Designing a minibinder against YjcQ

This site on YjcQ, a protein from Lactobacillaceae, posed a problem of mixed chemistry. Its loops and helices offered charged and hydroxyl-bearing side chains, while a neighbouring strand offered hydrophobic ones, and a 63-residue helical binder had to suit both. All structures and changes in binding described here were predicted, not measured.

Target sequence: MNDNDFFVVSYKILSYLKYCYENDKRVDPTILSEGMLSISNNQFLKTLKMLIDQGYIDGVYVKQTLDGMFVLNNRSKAAITMSGLDYLKNDRSMKEAFEQLGPVQKWLPIIK

Starting binder: MRLLSRRAEREFRRLYRRIARILGGRASPRSIASIAYDHLVDGGYVPDIILTYAELDYLVSLV

This is the structural model for those sequences.
Amino acid sequence: MNDNDFFVVSYKILSYLKYCYENDKRVDPTILSEGMLSISNNQFLKTLKMLIDQGYIDGVYVKQTLDGMFVLNNRSKAAITMSGLDYLKNDRSMKEAFEQLGPVQKWLPIIK
Amino acid sequence: MRLLSRRAEREFRRLYRRIARILGGRASPRSIASIAYDHLVDGGYVPDIILTYAELDYLVSLV
């Protein structure tokens, strides 16, 4: 899968949030960013919004303004939900992304 | 227009430059400003509010 594949991006976001949950760490706003994921800002915000709307992430807001732009707030309060953990564990595309990328410590070495 | 206290403004410049160095050219100035602002919220320097693109552009102008 390519670096900008929806399921690869989703795996990266959810696996980082799982790490934060497991290690009692606040989300680092620099890590939860399009720059860290090497994708466009638009793709990052749209993907994040889809994960929030599915109930996989809460605590962070992605809102579409009337002119069609996205605004993002509360990055550090982003949290994976029970539904997000279940999706990450059991989804076929998440398992394939894990096989390709490995655990979060492998694809995101800055967190060590 | 004054969006930040003097203390918050100094910390914003520090964060912006650090984040810009980490992310390189992979994030726009507006996005870096948004990320820096979220760090300021975490540090208690500023209120947790949604910034407009005009406000983000103003923050970029401070660097």

At the start, the binder's first two helices lay against the target's P29 to M36 stretch. Its D38, D42 and D48 formed salt bridges with the target's R75, R26 and K77, respectively, and Y53 in helix 3 reached the target's strand. Each trial mutated the incumbent, the best design so far. Residues below are the binder's unless assigned to the target.

In trial 1, V60A was predicted to beat the starting design on binding, and it was carried forward. Neither side chain at this helix 3 position touched the target steadily, so the effect was presumably indirect. Elsewhere, S34 gained a hydrogen bond to target R75, while D38 stopped packing against that arginine and D48 lost a hydrogen bond to target N74.

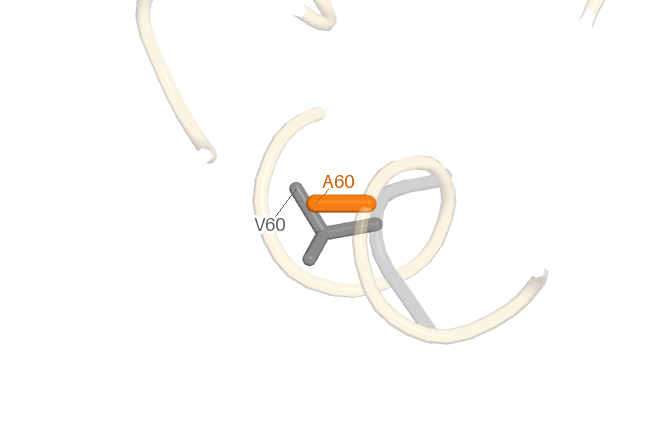
V60A, with no target residue near enough to draw; close-ups show old side chains in gray, new ones in orange and target residues in blue. The close-ups each come from a single predicted structure, whose polar contacts are dashed; a bond that most other predictions lack is treated as absent in the text.

In trial 2, predicted affinity following L23W, A27H and I35L turned out far lower. L23 in helix 1 had rested on the target's T30, G35 and M36, loop residue A27 had grazed target E34, and I35 in helix 2 had covered the target's P29, T30 and S33. The variant could not be placed reliably. Crowding by the larger rings was plausible, but the three effects could not be separated.

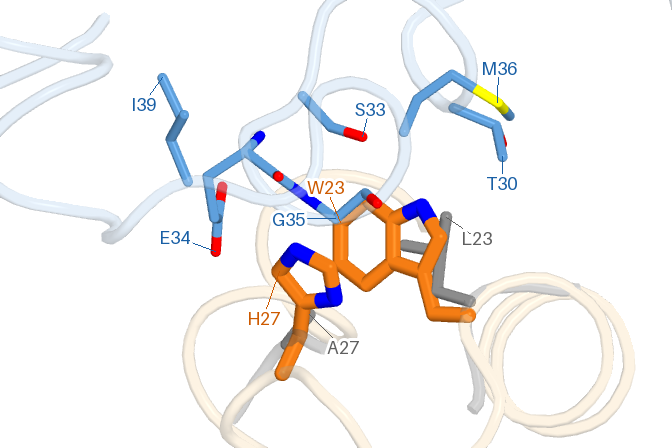
L23W and A27H laid onto the earlier design's pose, near target T30, E34, G35 and M36.

For I19K, in trial 3, the prediction was greatly weakened binding, with no dependable model of the complex. I19 in helix 1 had only brushed target T30. A charged side chain may have disturbed the hydrophobic packing that positioned this helix.

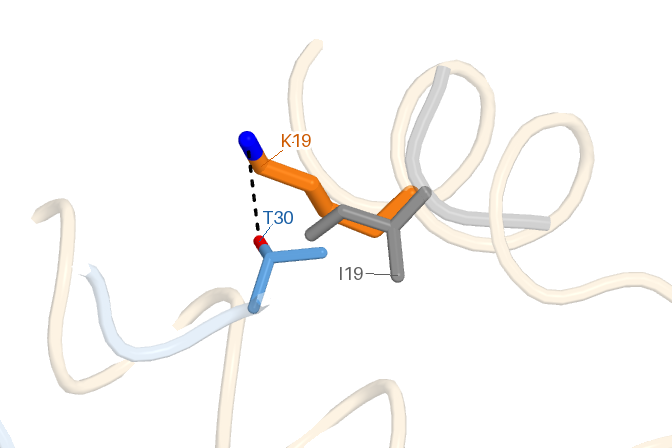
I19K beside target T30.

In trial 4, D42Y likely tied with the incumbent on predicted binding and was not kept. The helix 2 aspartate had formed a salt bridge with target R26 and a hydrogen bond to target S76. Tyrosine gave up both and packed against that arginine, suggesting that nonpolar contact could stand in for charge pairing here.

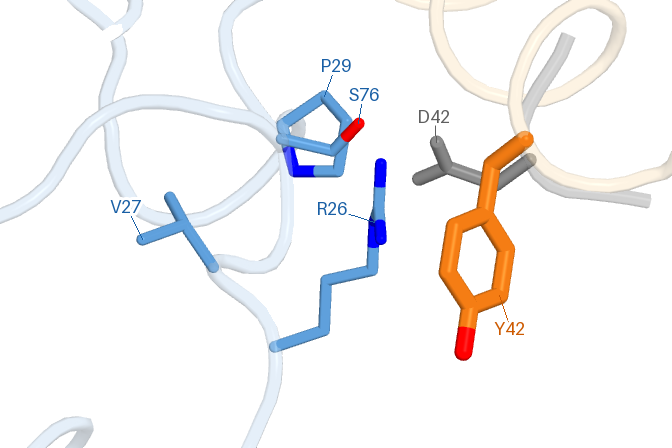
D42Y with target R26, V27, P29 and S76.

In trial 5, computed affinity after R26H, S31H and D48K fell steeply, and the binder's position became uncertain. Its own R26, in a loop, had packed on target G35 and hydrogen-bonded to that residue's backbone. S31 in helix 2 had hydrogen-bonded to target E34, and loop residue D48 had paired with target K77. Lysine would face a like charge there, though any of the three mutations could have been responsible.

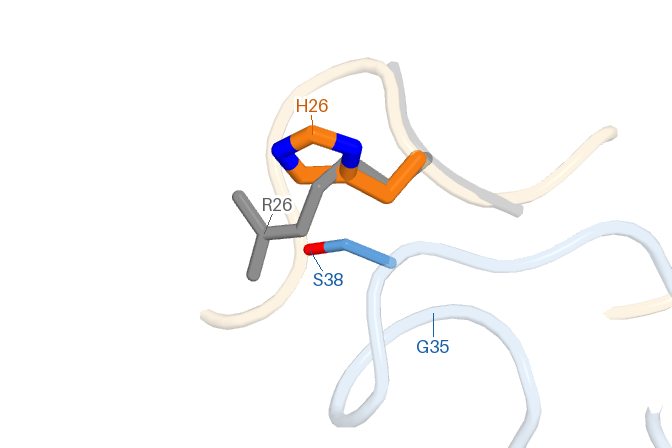
Binder R26H near target G35 and S38.

The single mutation H39Q, in trial 6, left predicted binding much weaker and gave no trustworthy arrangement of the two chains. H39 in helix 2 had lain against target P29 while hydrogen-bonding to the target's D28 and T30. Glutamine can also form hydrogen bonds, so the histidine's rigid ring probably mattered too.

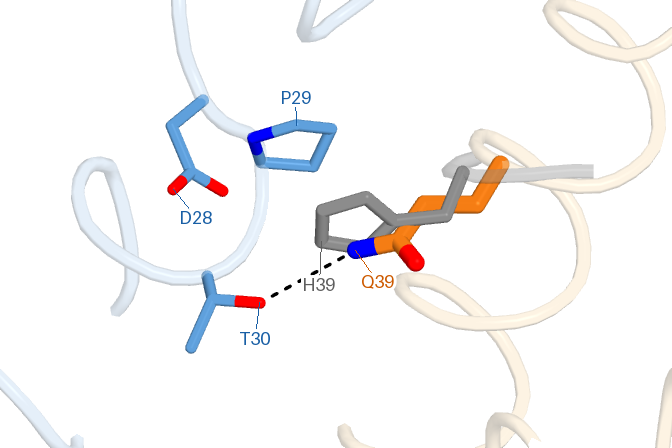
H39Q with target D28, P29 and T30.

In trial 7, I19V was predicted to win on binding and joined the incumbent. Valine, one carbon smaller, touched target T30 as lightly as isoleucine had. Farther away, I50 gained packing on target Y61 and S34 lost its bond to target R75. The local contacts did not explain the gain, which may have come from the helices settling differently.

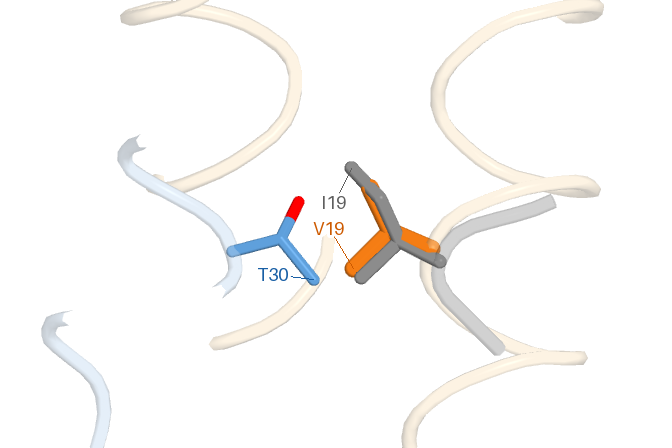
I19V next to target T30.

In trial 8, modelled affinity following V19M turned out far lower, and the light touch on target T30 gave way to an unreliable complex. Methionine is uncharged, so charge could not be the whole story at this position. Taken with lysine, it suggested that short, branched side chains fitted better than long, flexible ones.

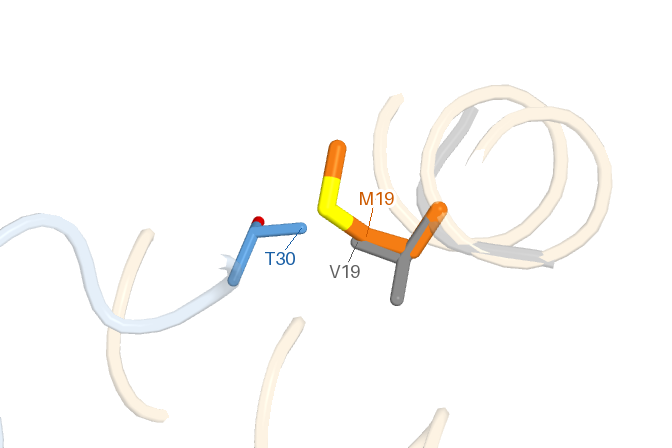
V19M near target T30.

For I35L alone, in trial 9, the prediction was sharply weakened binding. Isoleucine had packed on the target's P29, T30, S33 and R75, whereas leucine kept only the last two. Y53 also lost its hydrogen bond to the backbone of target F70. The two side chains are isomers, so the branch point probably determined the fit against the target's loop. This mutation might by itself have accounted for trial 2.

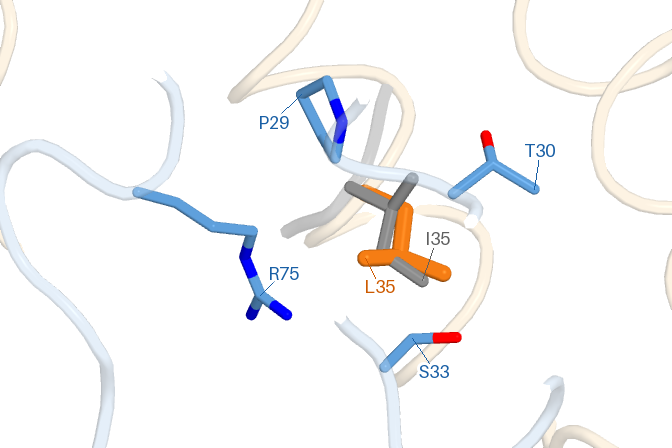
I35L among target P29, T30, S33 and R75.

In trial 10, I35L, D42W and D48Y were predicted to lose heavily to the incumbent, and no credible placement emerged. Besides altering I35, the set removed the acids that paired with the target's R26 and K77, along with D42's hydrogen bonds to the target's N74 and S76. Since I35L had been costly alone, little could be inferred about the aromatics.

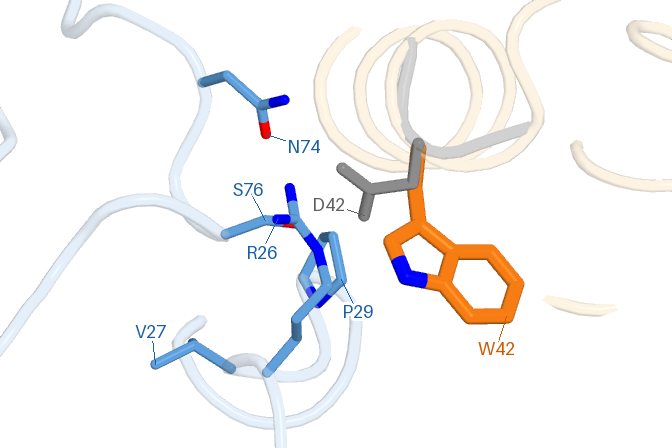
D42W laid onto the earlier design's pose, near target R26, P29, N74 and S76.

In trial 11, expected affinity after I50P, A54E and A60V came out lower. Loop residue I50 had packed on the target's Y61, K63, V71 and N73, and proline kept only Y61 and N73. The two helix 3 positions made no steady target contact before or after. A60V undid the earlier gain, so the loss could not be pinned on proline.

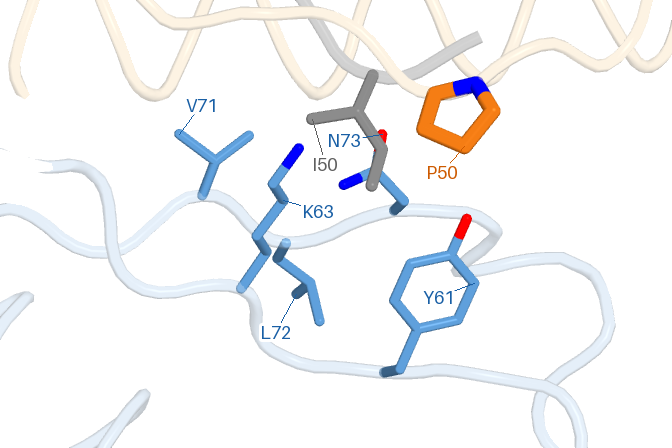
I50P with target Y61, K63, V71 and N73.

For P47D, I49Q and Y53F, in trial 12, the computed verdict was weaker binding. The two loop positions had made no steady target contact, and only Q49 gained a faint one, with target N73. Phenylalanine stayed on target M69 but lost tyrosine's packing on target V71 and its hydrogen bond to the target's F70 backbone. The missing hydroxyl was a plausible cause, though the loop mutations may have contributed.

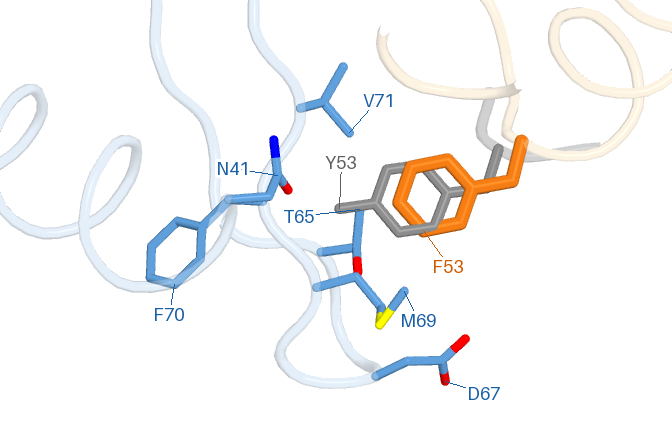
Y53F against target M69, F70 and V71.

In trial 13, I22V, H39F and D48G were predicted to lose on binding. Valine in helix 1 still packed on target T30. Phenylalanine preserved histidine's contact with target P29 but could not hydrogen-bond to target T30, and I35 lost contact with that threonine too. Glycine gave up the salt bridge to target K77. Either polar loss could have mattered.

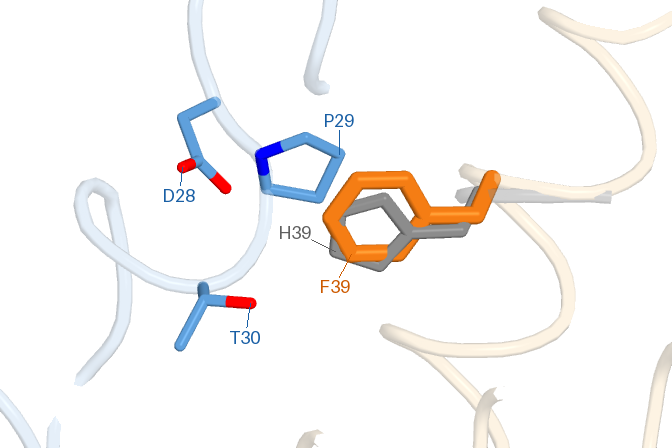
H39F with target D28, P29 and T30.

In trial 14, predicted affinity following D38N, V41Y and Y53M turned out much lower. In helix 2, asparagine kept D38's packing on target P29 and its bond to the backbone of target R75, but lost the salt bridge and the packing on target N74. Y41 traded valine's contact with target N74 for packing and a hydrogen bond with target K77. M53 retained only target M69. The new contacts apparently did not offset these losses.

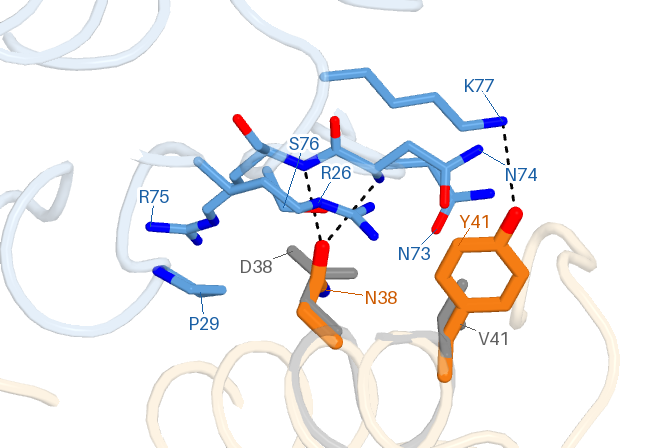
D38N and V41Y near target P29, N74, R75 and K77.

For Y53W, in trial 15, predicted binding was essentially unchanged, so tyrosine stayed. Tryptophan lost target V71 but preserved the packing on target M69 and the hydrogen bond to the target's F70 backbone. An aromatic ring bearing a donor seemed to be what this position needed.

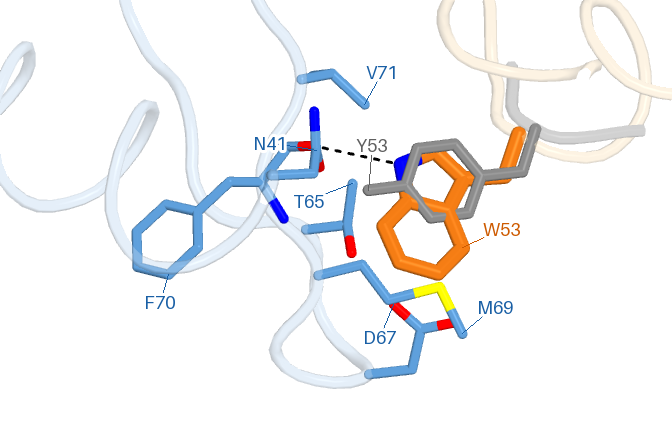
Y53W beside target M69, F70 and V71.

In trial 16, H39R, I50S and Y53S were predicted to fall far behind the incumbent. Arginine kept histidine's contacts and added a salt bridge to target D28. S50 and S53 hydrogen-bonded to the target's K63 and D67, respectively, but all packing at both positions disappeared, as did the bond to target F70. Exposed polar contacts, which compete with water, probably could not repay that loss.

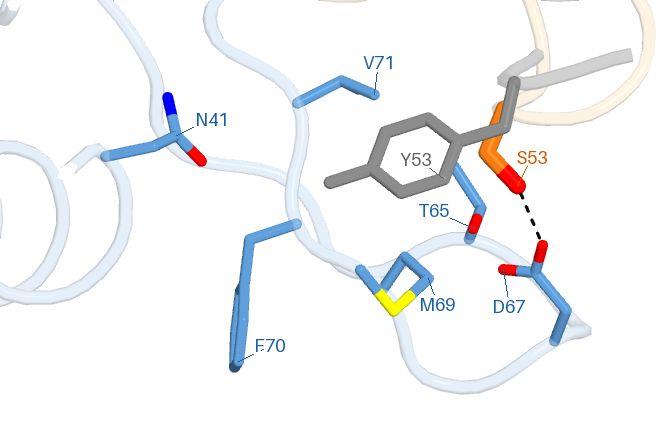
Y53S near target D67, M69, F70 and V71.

In trial 17, computed affinity after D42V, V46A and I50P came out higher, and all three were kept. V42 packed on target R26 in place of aspartate's salt bridge and hydrogen bonds. Loop position 46 still had no steady target contact, and P50 only skimmed the target's Y61 and V71. Meanwhile, S34 regained its bond to target R75, and D38 added a backbone hydrogen bond to target N74. Helix 2 may have seated better, but no one mutation could be credited.

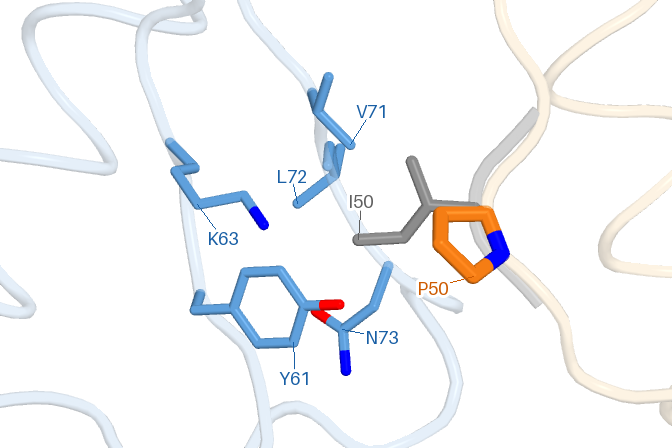
I50P beside target Y61, K63, V71 and N73.

For I35F, D38L and Y53L, in trial 18, the prediction was severely weakened binding, with no convincing complex. Phenylalanine added bulk where I35 had met the target's P29, T30 and S33. The leucines could supply neither D38's salt bridge to target R75 nor Y53's hydrogen bond to target F70. Their separate costs remained unknown.

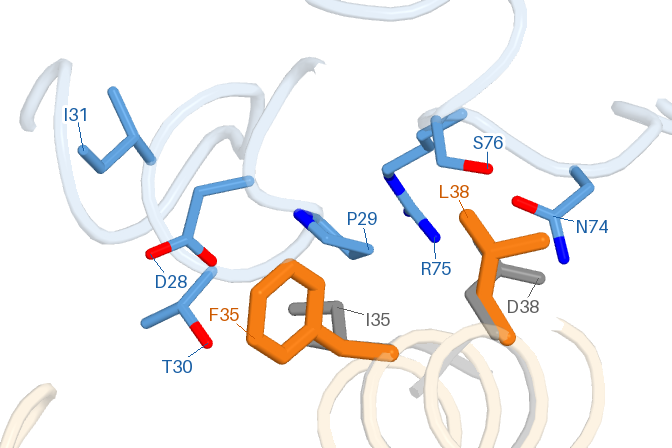
I35F and D38L laid onto the earlier design's pose, near target P29, T30, N74 and R75.

The best design was that of trial 17, carrying I19V, D42V, V46A, I50P and V60A. It had a confidently modelled interface and was predicted to bind far better than the start.

Final binder: MRLLSRRAEREFRRLYRRVARILGGRASPRSIASIAYDHLVVGGYAPDIPLTYAELDYLASLV

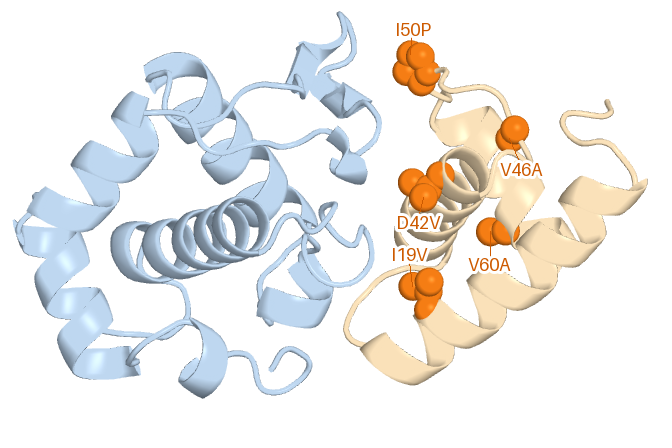
The final complex, with the target in pale blue, the binder in pale orange and side chains that differ from the start as orange spheres.

The predictions favored a close fit around the target's P29 and T30, with isoleucine at binder position 35 and histidine at 39. Position 53 suited an aromatic donor, tyrosine or tryptophan, that covered target M69 and bonded to the target's F70 backbone. Position 42 tolerated uncharged packing on target R26, and small side chains did best at 19 and 60: valine and alanine, respectively.

Less direct evidence, from combined mutations, supported keeping acids at 38 and 48 opposite the target's R75 and K77, hydrophobic I22 and L23 against target T30, and the hydrogen bonds from binder R26 and S31 to the target's G35 and E34. The predictions argued against long, flexible side chains at 19, leucine at 35, glutamine at 39 and, more tentatively, trading the packing on the target's strand for small polar residues.